# Side-chain replacements in a minibinder against a fungal RlpA-like protein

The target was the RlpA-like protein double-psi beta-barrel domain-containing protein from *Gymnopilus junonius*.

Target sequence: MHKAIINYLTLVLLLATLSSASALTLRRDGHLVDLESRSVPQAIDARATNARLSFYNGDGKIGSCGVPVSNTGFTVALNPSQWSNGAHCFQLIIIEYNGKAVQAQITDQCPGCPFNGLALTPGLFQFFAPLSDGVISGSWFTQNGTSI

Starting minibinder sequence: SDEELVLMIYDFFLKIFNQLVIHTNLTSDEQNFLSKAIVEAYFKLRENPKDAEKIIREVMDELIKALLKKGNPEAFKKFKEITREFIEKLEQL

Here is the predicted structure of the unmutated complex.
Amino acid sequence: MHKAIINYLTLVLLLATLSSASALTLRRDGHLVDLESRSVPQAIDARATNARLSFYNGDGKIGSCGVPVSNTGFTVALNPSQWSNGAHCFQLIIIEYNGKAVQAQITDQCPGCPFNGLALTPGLFQFFAPLSDGVISGSWFTQNGTSI
Amino acid sequence: SDEELVLMIYDFFLKIFNQLVIHTNLTSDEQNFLSKAIVEAYFKLRENPKDAEKIIREVMDELIKALLKKGNPEAFKKFKEITREFIEKLEQL
């Protein structure tokens, strides 16, 4: 079982190496990403502002949404006031802090978090700030723009 | 153990998905589709760990399609790093 998986993934790596050489040649000359960067979300409407963003170690334990919480996945634990009996499990949000923004998925509940508060995985927190910061204040909103 | 393998595979899919989100301009529909596929794969793996190769091929097909359609040099670099790391973990298992 593992051997077949390893063989498949090794082939995928070989193909990806060949493909990225070709893609690099074609995509470096034109800052193509800038042409489509106009889709910046409207940050003010249904967003949580001054949100307490902490972190916690999931350590692969099953979270409140029924899936494991890794320490590296871009996932969050939602505060109990907004938990709604798991109604928001697997919902995508955009988190913003200090000029950075990234998507994350709700997969757990944070019993100690205040309203609008989130506990991030360490990998997601480190996208925004060093773990030594402990807690940061940011904002977040749903990807479809509705309130949680 | 089978539980350890399932967790490793799920984590592997999430790492690749995170890099696609960071480095590519996936639409909301594309992100929803991929995130749903990864969650479904977790539950399938938990029920039938013997299907791991099949499930990895199915999910990787979708992740690679997204990478080929929207990827850039950084997304490809991270994809290769994550995949190499996962292979190393499997070899230790």

All structures and all effects of sequence changes were inferred by computation, not measured.

## Round 1: Ile87Trp

Ile87Trp, in binder helix 4, was predicted to be neutral, so the starting design remained the baseline. Isoleucine had rested against Leu9 and Leu13 of the target's N-terminal helix. Tryptophan kept both, reached target Ile6 and hydrogen-bonded to target Thr10, while binder Glu91 also met Ile6. However, binder Ile64, Lys80 and Thr83 lost their respective contacts with target Val12, Leu13 and Leu9. The bulky ring may have cost as much packing as it added.

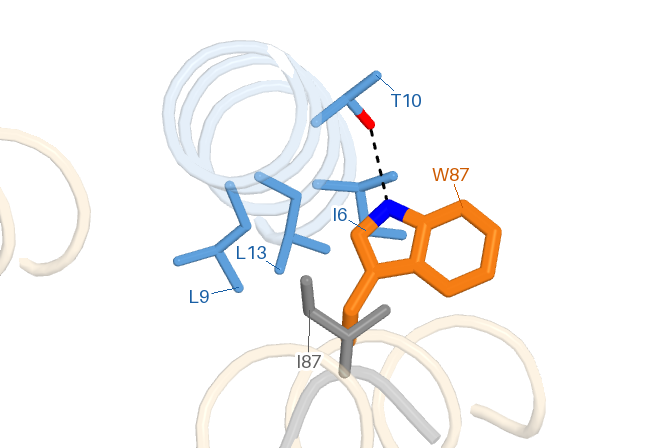
Ile87Trp, with the old side chain in gray, the new one in orange, and target Ile6, Leu9, Thr10 and Leu13 in blue. These views use one predicted model apiece and draw its polar contacts as dashes; the description keeps to bonds found in a majority of the models.

## Round 2: Met60Leu

Predicted affinity stayed about the same with Met60Leu in binder helix 3, and methionine was retained. Its long side chain lay against target Tyr8 and Leu9, which the shorter, branched leucine only grazed. Binder Ile64 also lost contact with target Val12. This looser packing carried no evident penalty.

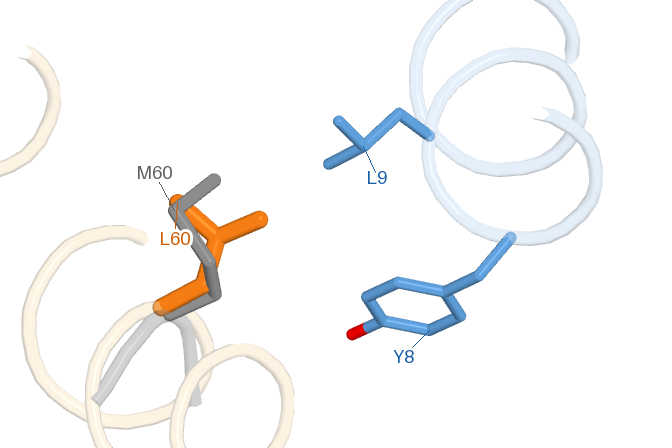
Met60Leu beside target Tyr8 and Leu9, with the old binder superimposed on the new pose.

## Round 3: Leu5Phe

Leu5Phe, in binder helix 1, increased predicted affinity and entered the baseline. Both leucine and phenylalanine sat against target His2, so the gain came without a new partner. A flat aromatic ring may offer the histidine ring a better-matched surface than a branched aliphatic group does.

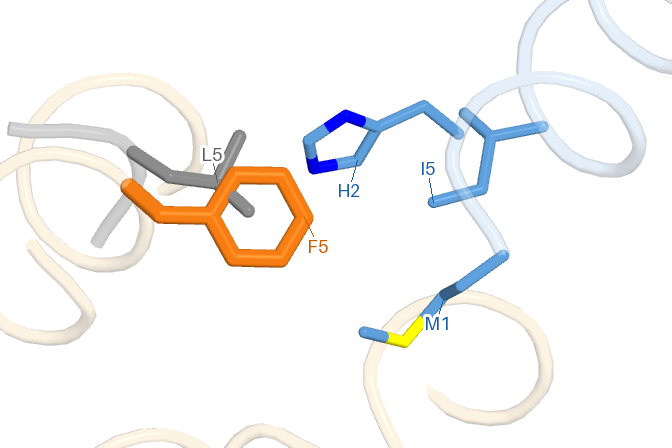
Leu5Phe with target Met1, His2 and Ile5.

## Round 4: Lys15Gln

With Lys15Gln in binder helix 1, predicted binding was stronger, and the replacement was carried forward alongside Phe5. Lysine had leaned on Thr72 in a target loop, whereas glutamine hardly reached it. Contacts of binder Asn32 with target Leu92 and binder Phe79 with target Ala16 also disappeared. These losses did not explain the gain. One possibility is that a neutral amide cost less than a charged amine to shield from water.

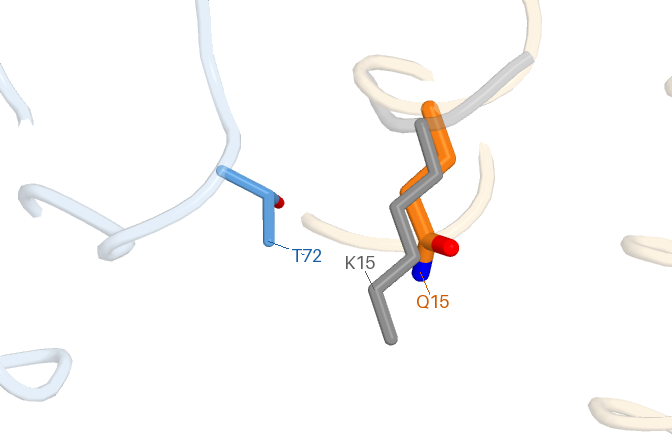
Lys15Gln next to target Thr72.

## Round 5: Gln31Glu

Gln31Glu, in binder helix 2, decreased predicted affinity sharply and was discarded. Like glutamine, glutamate lay against target Gln103 and hydrogen-bonded to target Gln143. It also formed a salt bridge with target Arg38, and binder Ser28 gained contact with Gln143. The contacts alone therefore did not account for the drop. Partly burying a carboxylate strips away tightly held water, a cost the salt bridge may not have repaid.

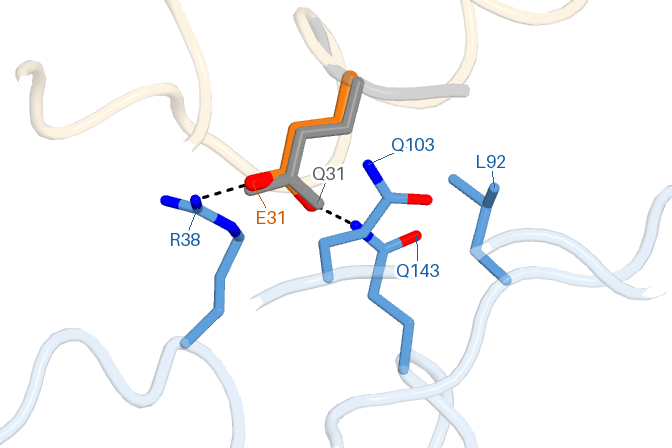
Gln31Glu among target Arg38, Leu92, Gln103 and Gln143.

## Round 6: Ile22Leu

The design carrying Ile22Leu in binder helix 1 ranked about level with the baseline, which kept isoleucine. The old side chain touched target Phe74, and the new one touched both Phe74 and Phe127. These equally sized hydrophobic residues apparently suited the aromatic patch similarly well.

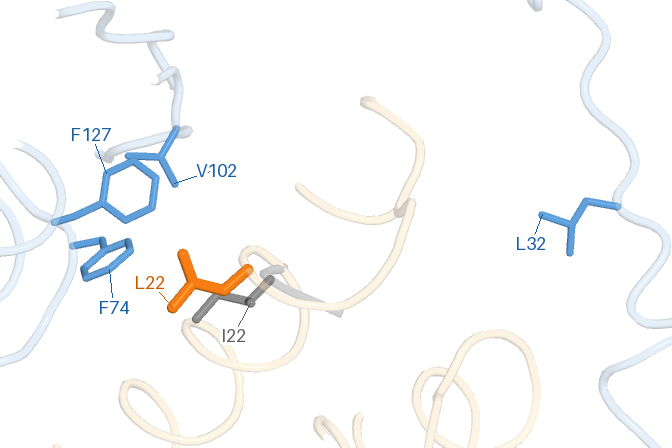
Ile22Leu with target Leu32, Phe74, Val102 and Phe127.

## Round 7: Gln31Ser

Gln31Ser, in binder helix 2, was predicted to be beneficial and joined Phe5 and Gln15 in the baseline. Glutamine had rested on Gln103 in a target strand and hydrogen-bonded to target Gln143. Serine exchanged those interactions for a hydrogen bond to Gln103 itself. Taken with the glutamate result, this suggested that the site preferred a small, uncharged polar group, which also has less flexibility to lose on binding.

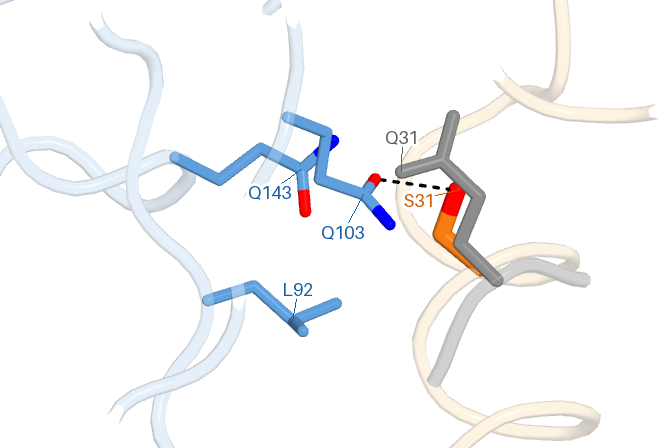
Gln31Ser near target Leu92, Gln103 and Gln143.

## Round 8: Ala52Leu

Ala52Leu, in binder helix 3, left predicted affinity essentially unchanged and was not adopted. Leucine made full contact with target Met1 and Ile5, which alanine had scarcely reached. Elsewhere, binder Phe43, Ile56 and Thr83 parted from target Phe90, Tyr8 and Leu9, respectively. Those losses may have offset the added hydrophobic surface.

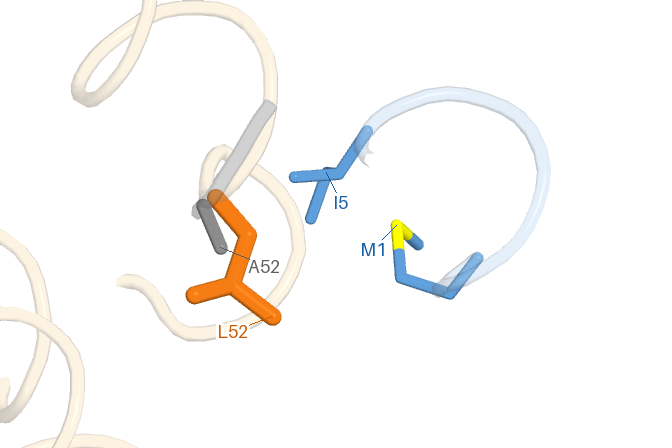
Ala52Leu beside target Met1 and Ile5.

## Round 9: Glu91Arg

Predicted binding was about as strong with Glu91Arg in binder helix 4, and the baseline stood. Glutamate only skimmed target Ile6, and arginine did little more with target Ile6 and Thr10. Reversing the charge probably mattered little because the position lay at the rim, without a charged partner on the target.

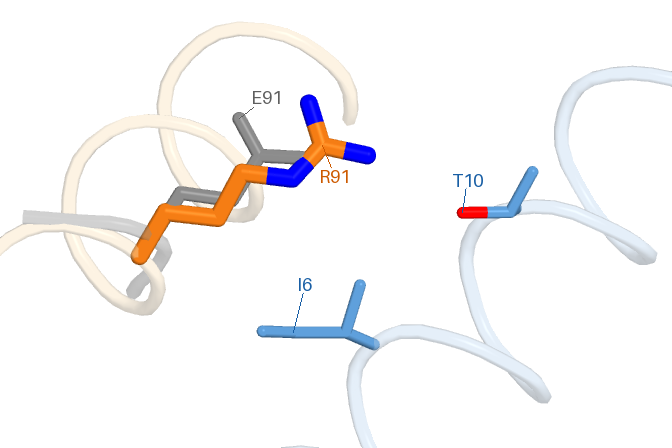
Glu91Arg with target Ile6 and Thr10.

## Round 10: Arg84Lys

The replacement Arg84Lys, in binder helix 4, was predicted to be neutral and was set aside. Arginine had lain against target Leu13, while lysine preserved the positive charge but made only a glancing contact. Close packing from this position seemed to contribute little.

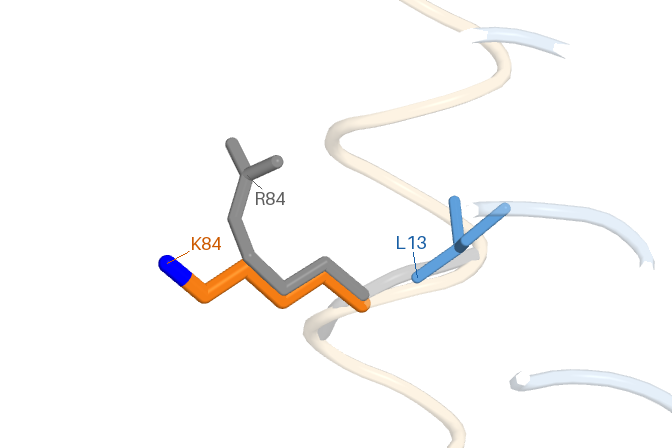
Arg84Lys next to target Leu13.

## Round 11: Pro73Leu

With Pro73Leu in binder helix 4, the ranking hardly moved, and proline stayed. It had no consistent target partner, and leucine merely brushed target Leu24. Elsewhere, binder Val21 met target Val102, binder Ser35 met target Leu92, and binder Ser31 hydrogen-bonded to target Gln143, all without evident benefit. Proline is often well tolerated at the start of a helix, so there may have been little strain to relieve.

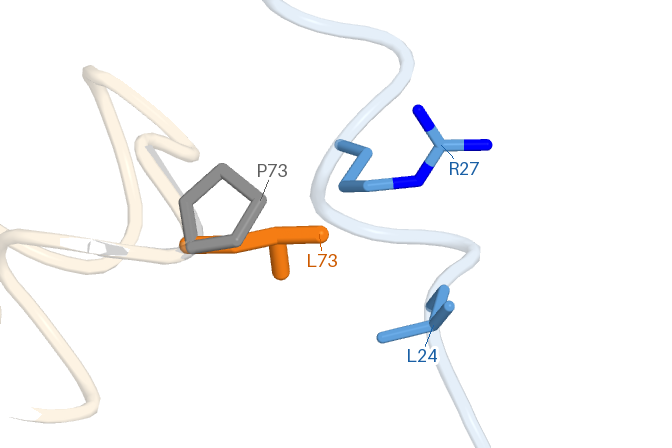
Pro73Leu near target Leu24 and Arg27.

## Round 12: Ile64Met

Ile64Met, in binder helix 3, gave a predicted affinity similar to the baseline's and was not kept. Isoleucine touched target Val12, whereas the longer methionine reached Leu15 and Ala16 on the next helical turn. Binder Glu53, Phe76 and Lys80 also gained contacts with target Ala4, Ser19 and Thr17, respectively. This largely nonpolar helix appeared to accept either arrangement.

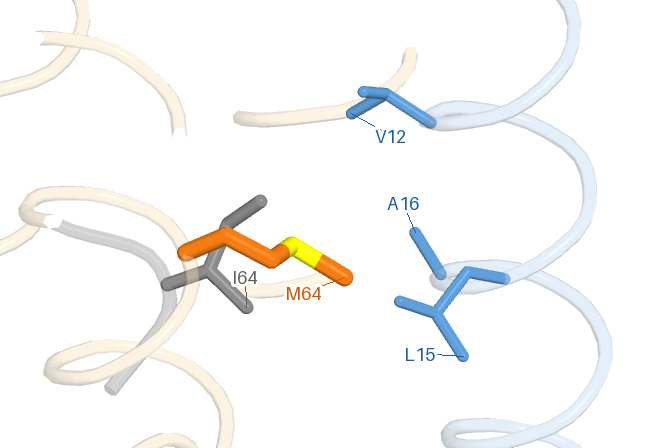
Ile64Met alongside target Val12, Leu15 and Ala16.

## Round 13: Ser35Asn

Predicted binding was weaker with Ser35Asn in binder helix 2, so serine was retained. Serine had made only marginal contact with target Leu92 and Gln105. Asparagine pressed against both and hydrogen-bonded to Gln105 and the backbone of target Phe90. The added contacts did not explain the decline. The larger amide may have crowded the target strands, or its hydrogen bonds may have been poorer than those it gave up with water.

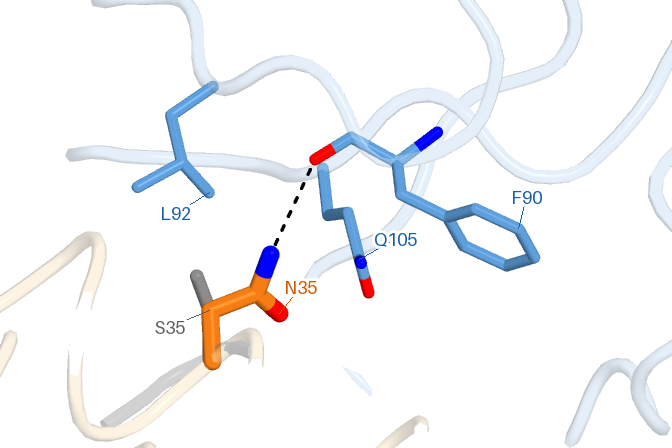
Ser35Asn with target Phe90, Leu92 and Gln105.

## Round 14: Ile56Glu

Ile56Glu, in binder helix 3, ranked about the same, leaving the baseline in place. Glutamate kept isoleucine's contacts with target Ile5 and Tyr8 and added Leu9. Target Ile5 lost binder Glu53 but gained binder Phe5. Binder Val21 also met target Val102, and binder Ser31 hydrogen-bonded to target Gln143. A charge is usually costly beside nonpolar residues, but glutamate's methylene groups may have supplied the packing while its carboxylate stayed in water.

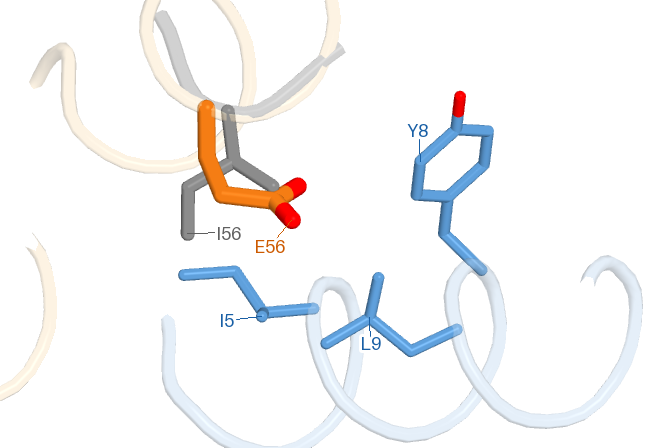
Ile56Glu beside target Ile5, Tyr8 and Leu9.

## Round 15: Leu90Ile

No appreciable change in predicted affinity followed Leu90Ile in binder helix 4, and leucine remained. Both isomers nestled against target Ile5 and Ile6, and in the variant binder Glu91 also touched Ile6. Hydrophobic character seemed to matter more here than where the side chain branched.

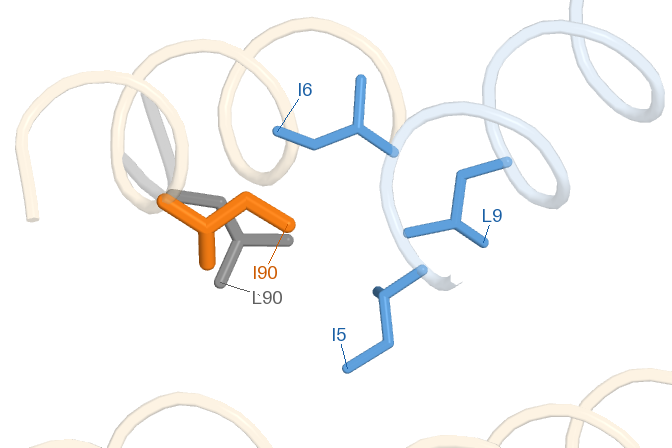
Leu90Ile with target Ile5, Ile6 and Leu9.

## Round 16: Glu53Lys

Glu53Lys, in binder helix 3, was predicted to be neutral and was not carried forward. Lysine preserved glutamate's contact with target Ile5 and extended to Ala4, while binder Val21 and Ser35 met target Val102 and Leu92, respectively. The nonpolar partners of position 53 probably engaged the aliphatic stem of either side chain, whatever its charge.

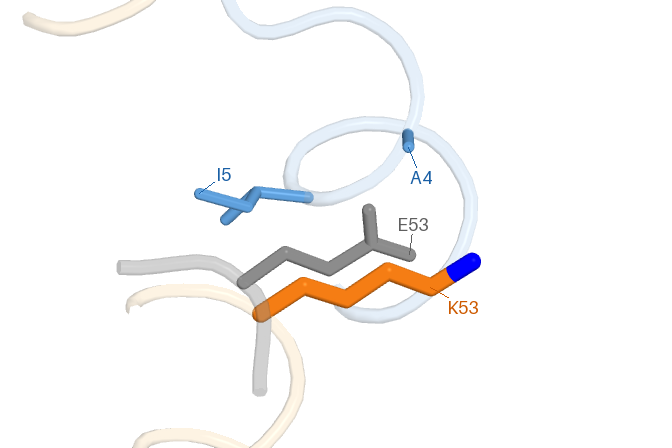
Glu53Lys near target Ala4 and Ile5.

## The final design

The best design was the baseline established in round 7, combining Leu5Phe, Lys15Gln and Gln31Ser. It ranked far higher than the starting design, and its interface was predicted with confidence.

Final sequence: SDEEFVLMIYDFFLQIFNQLVIHTNLTSDESNFLSKAIVEAYFKLRENPKDAEKIIREVMDELIKALLKKGNPEAFKKFKEITREFIEKLEQL

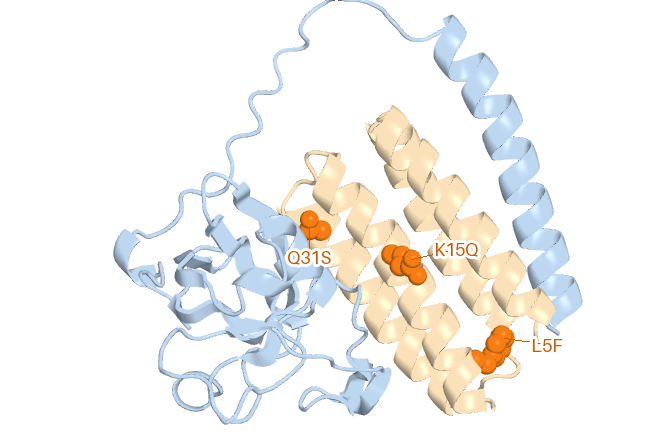
The final complex, with the target in pale blue, the binder in pale orange, and the side chains from Leu5Phe, Lys15Gln and Gln31Ser as orange spheres.

## What the target wants from a binder

The predictions favored a binder that covered two target surfaces. On the N-terminal helix, target Ile5, Ile6, Tyr8, Leu9, Val12 and Leu13 met mostly hydrophobic binder side chains, including Phe12, Ile56, Met60, Ile64, Phe79, Phe86, Ile87 and Leu90. This surface tolerated varied replacements, even glutamate at binder position 56. The only gain along the helix came from an aromatic ring at binder position 5, against target His2.

On the target's strands and loops, binder Tyr10, Val39, Tyr42 and Phe43 supplied aromatic and aliphatic cover for target Val67, Pro68 and Phe90. Binder Asp11 hydrogen-bonded to target Ser70 and Thr72, and binder Asn18 to the backbone of target Thr72 and Phe74. These positions were never varied, so their importance was inferred from structure alone. Among the binder positions tested, the predictions favored neutral glutamine over lysine at 15, small serines at 31 and 35, and either isoleucine or leucine at 22.

The predictions argued strongly against glutamate at binder position 31 and also against asparagine at 35. Both added polar interactions yet lowered predicted affinity, so a new salt bridge or hydrogen bond was not in itself a reason to keep a replacement.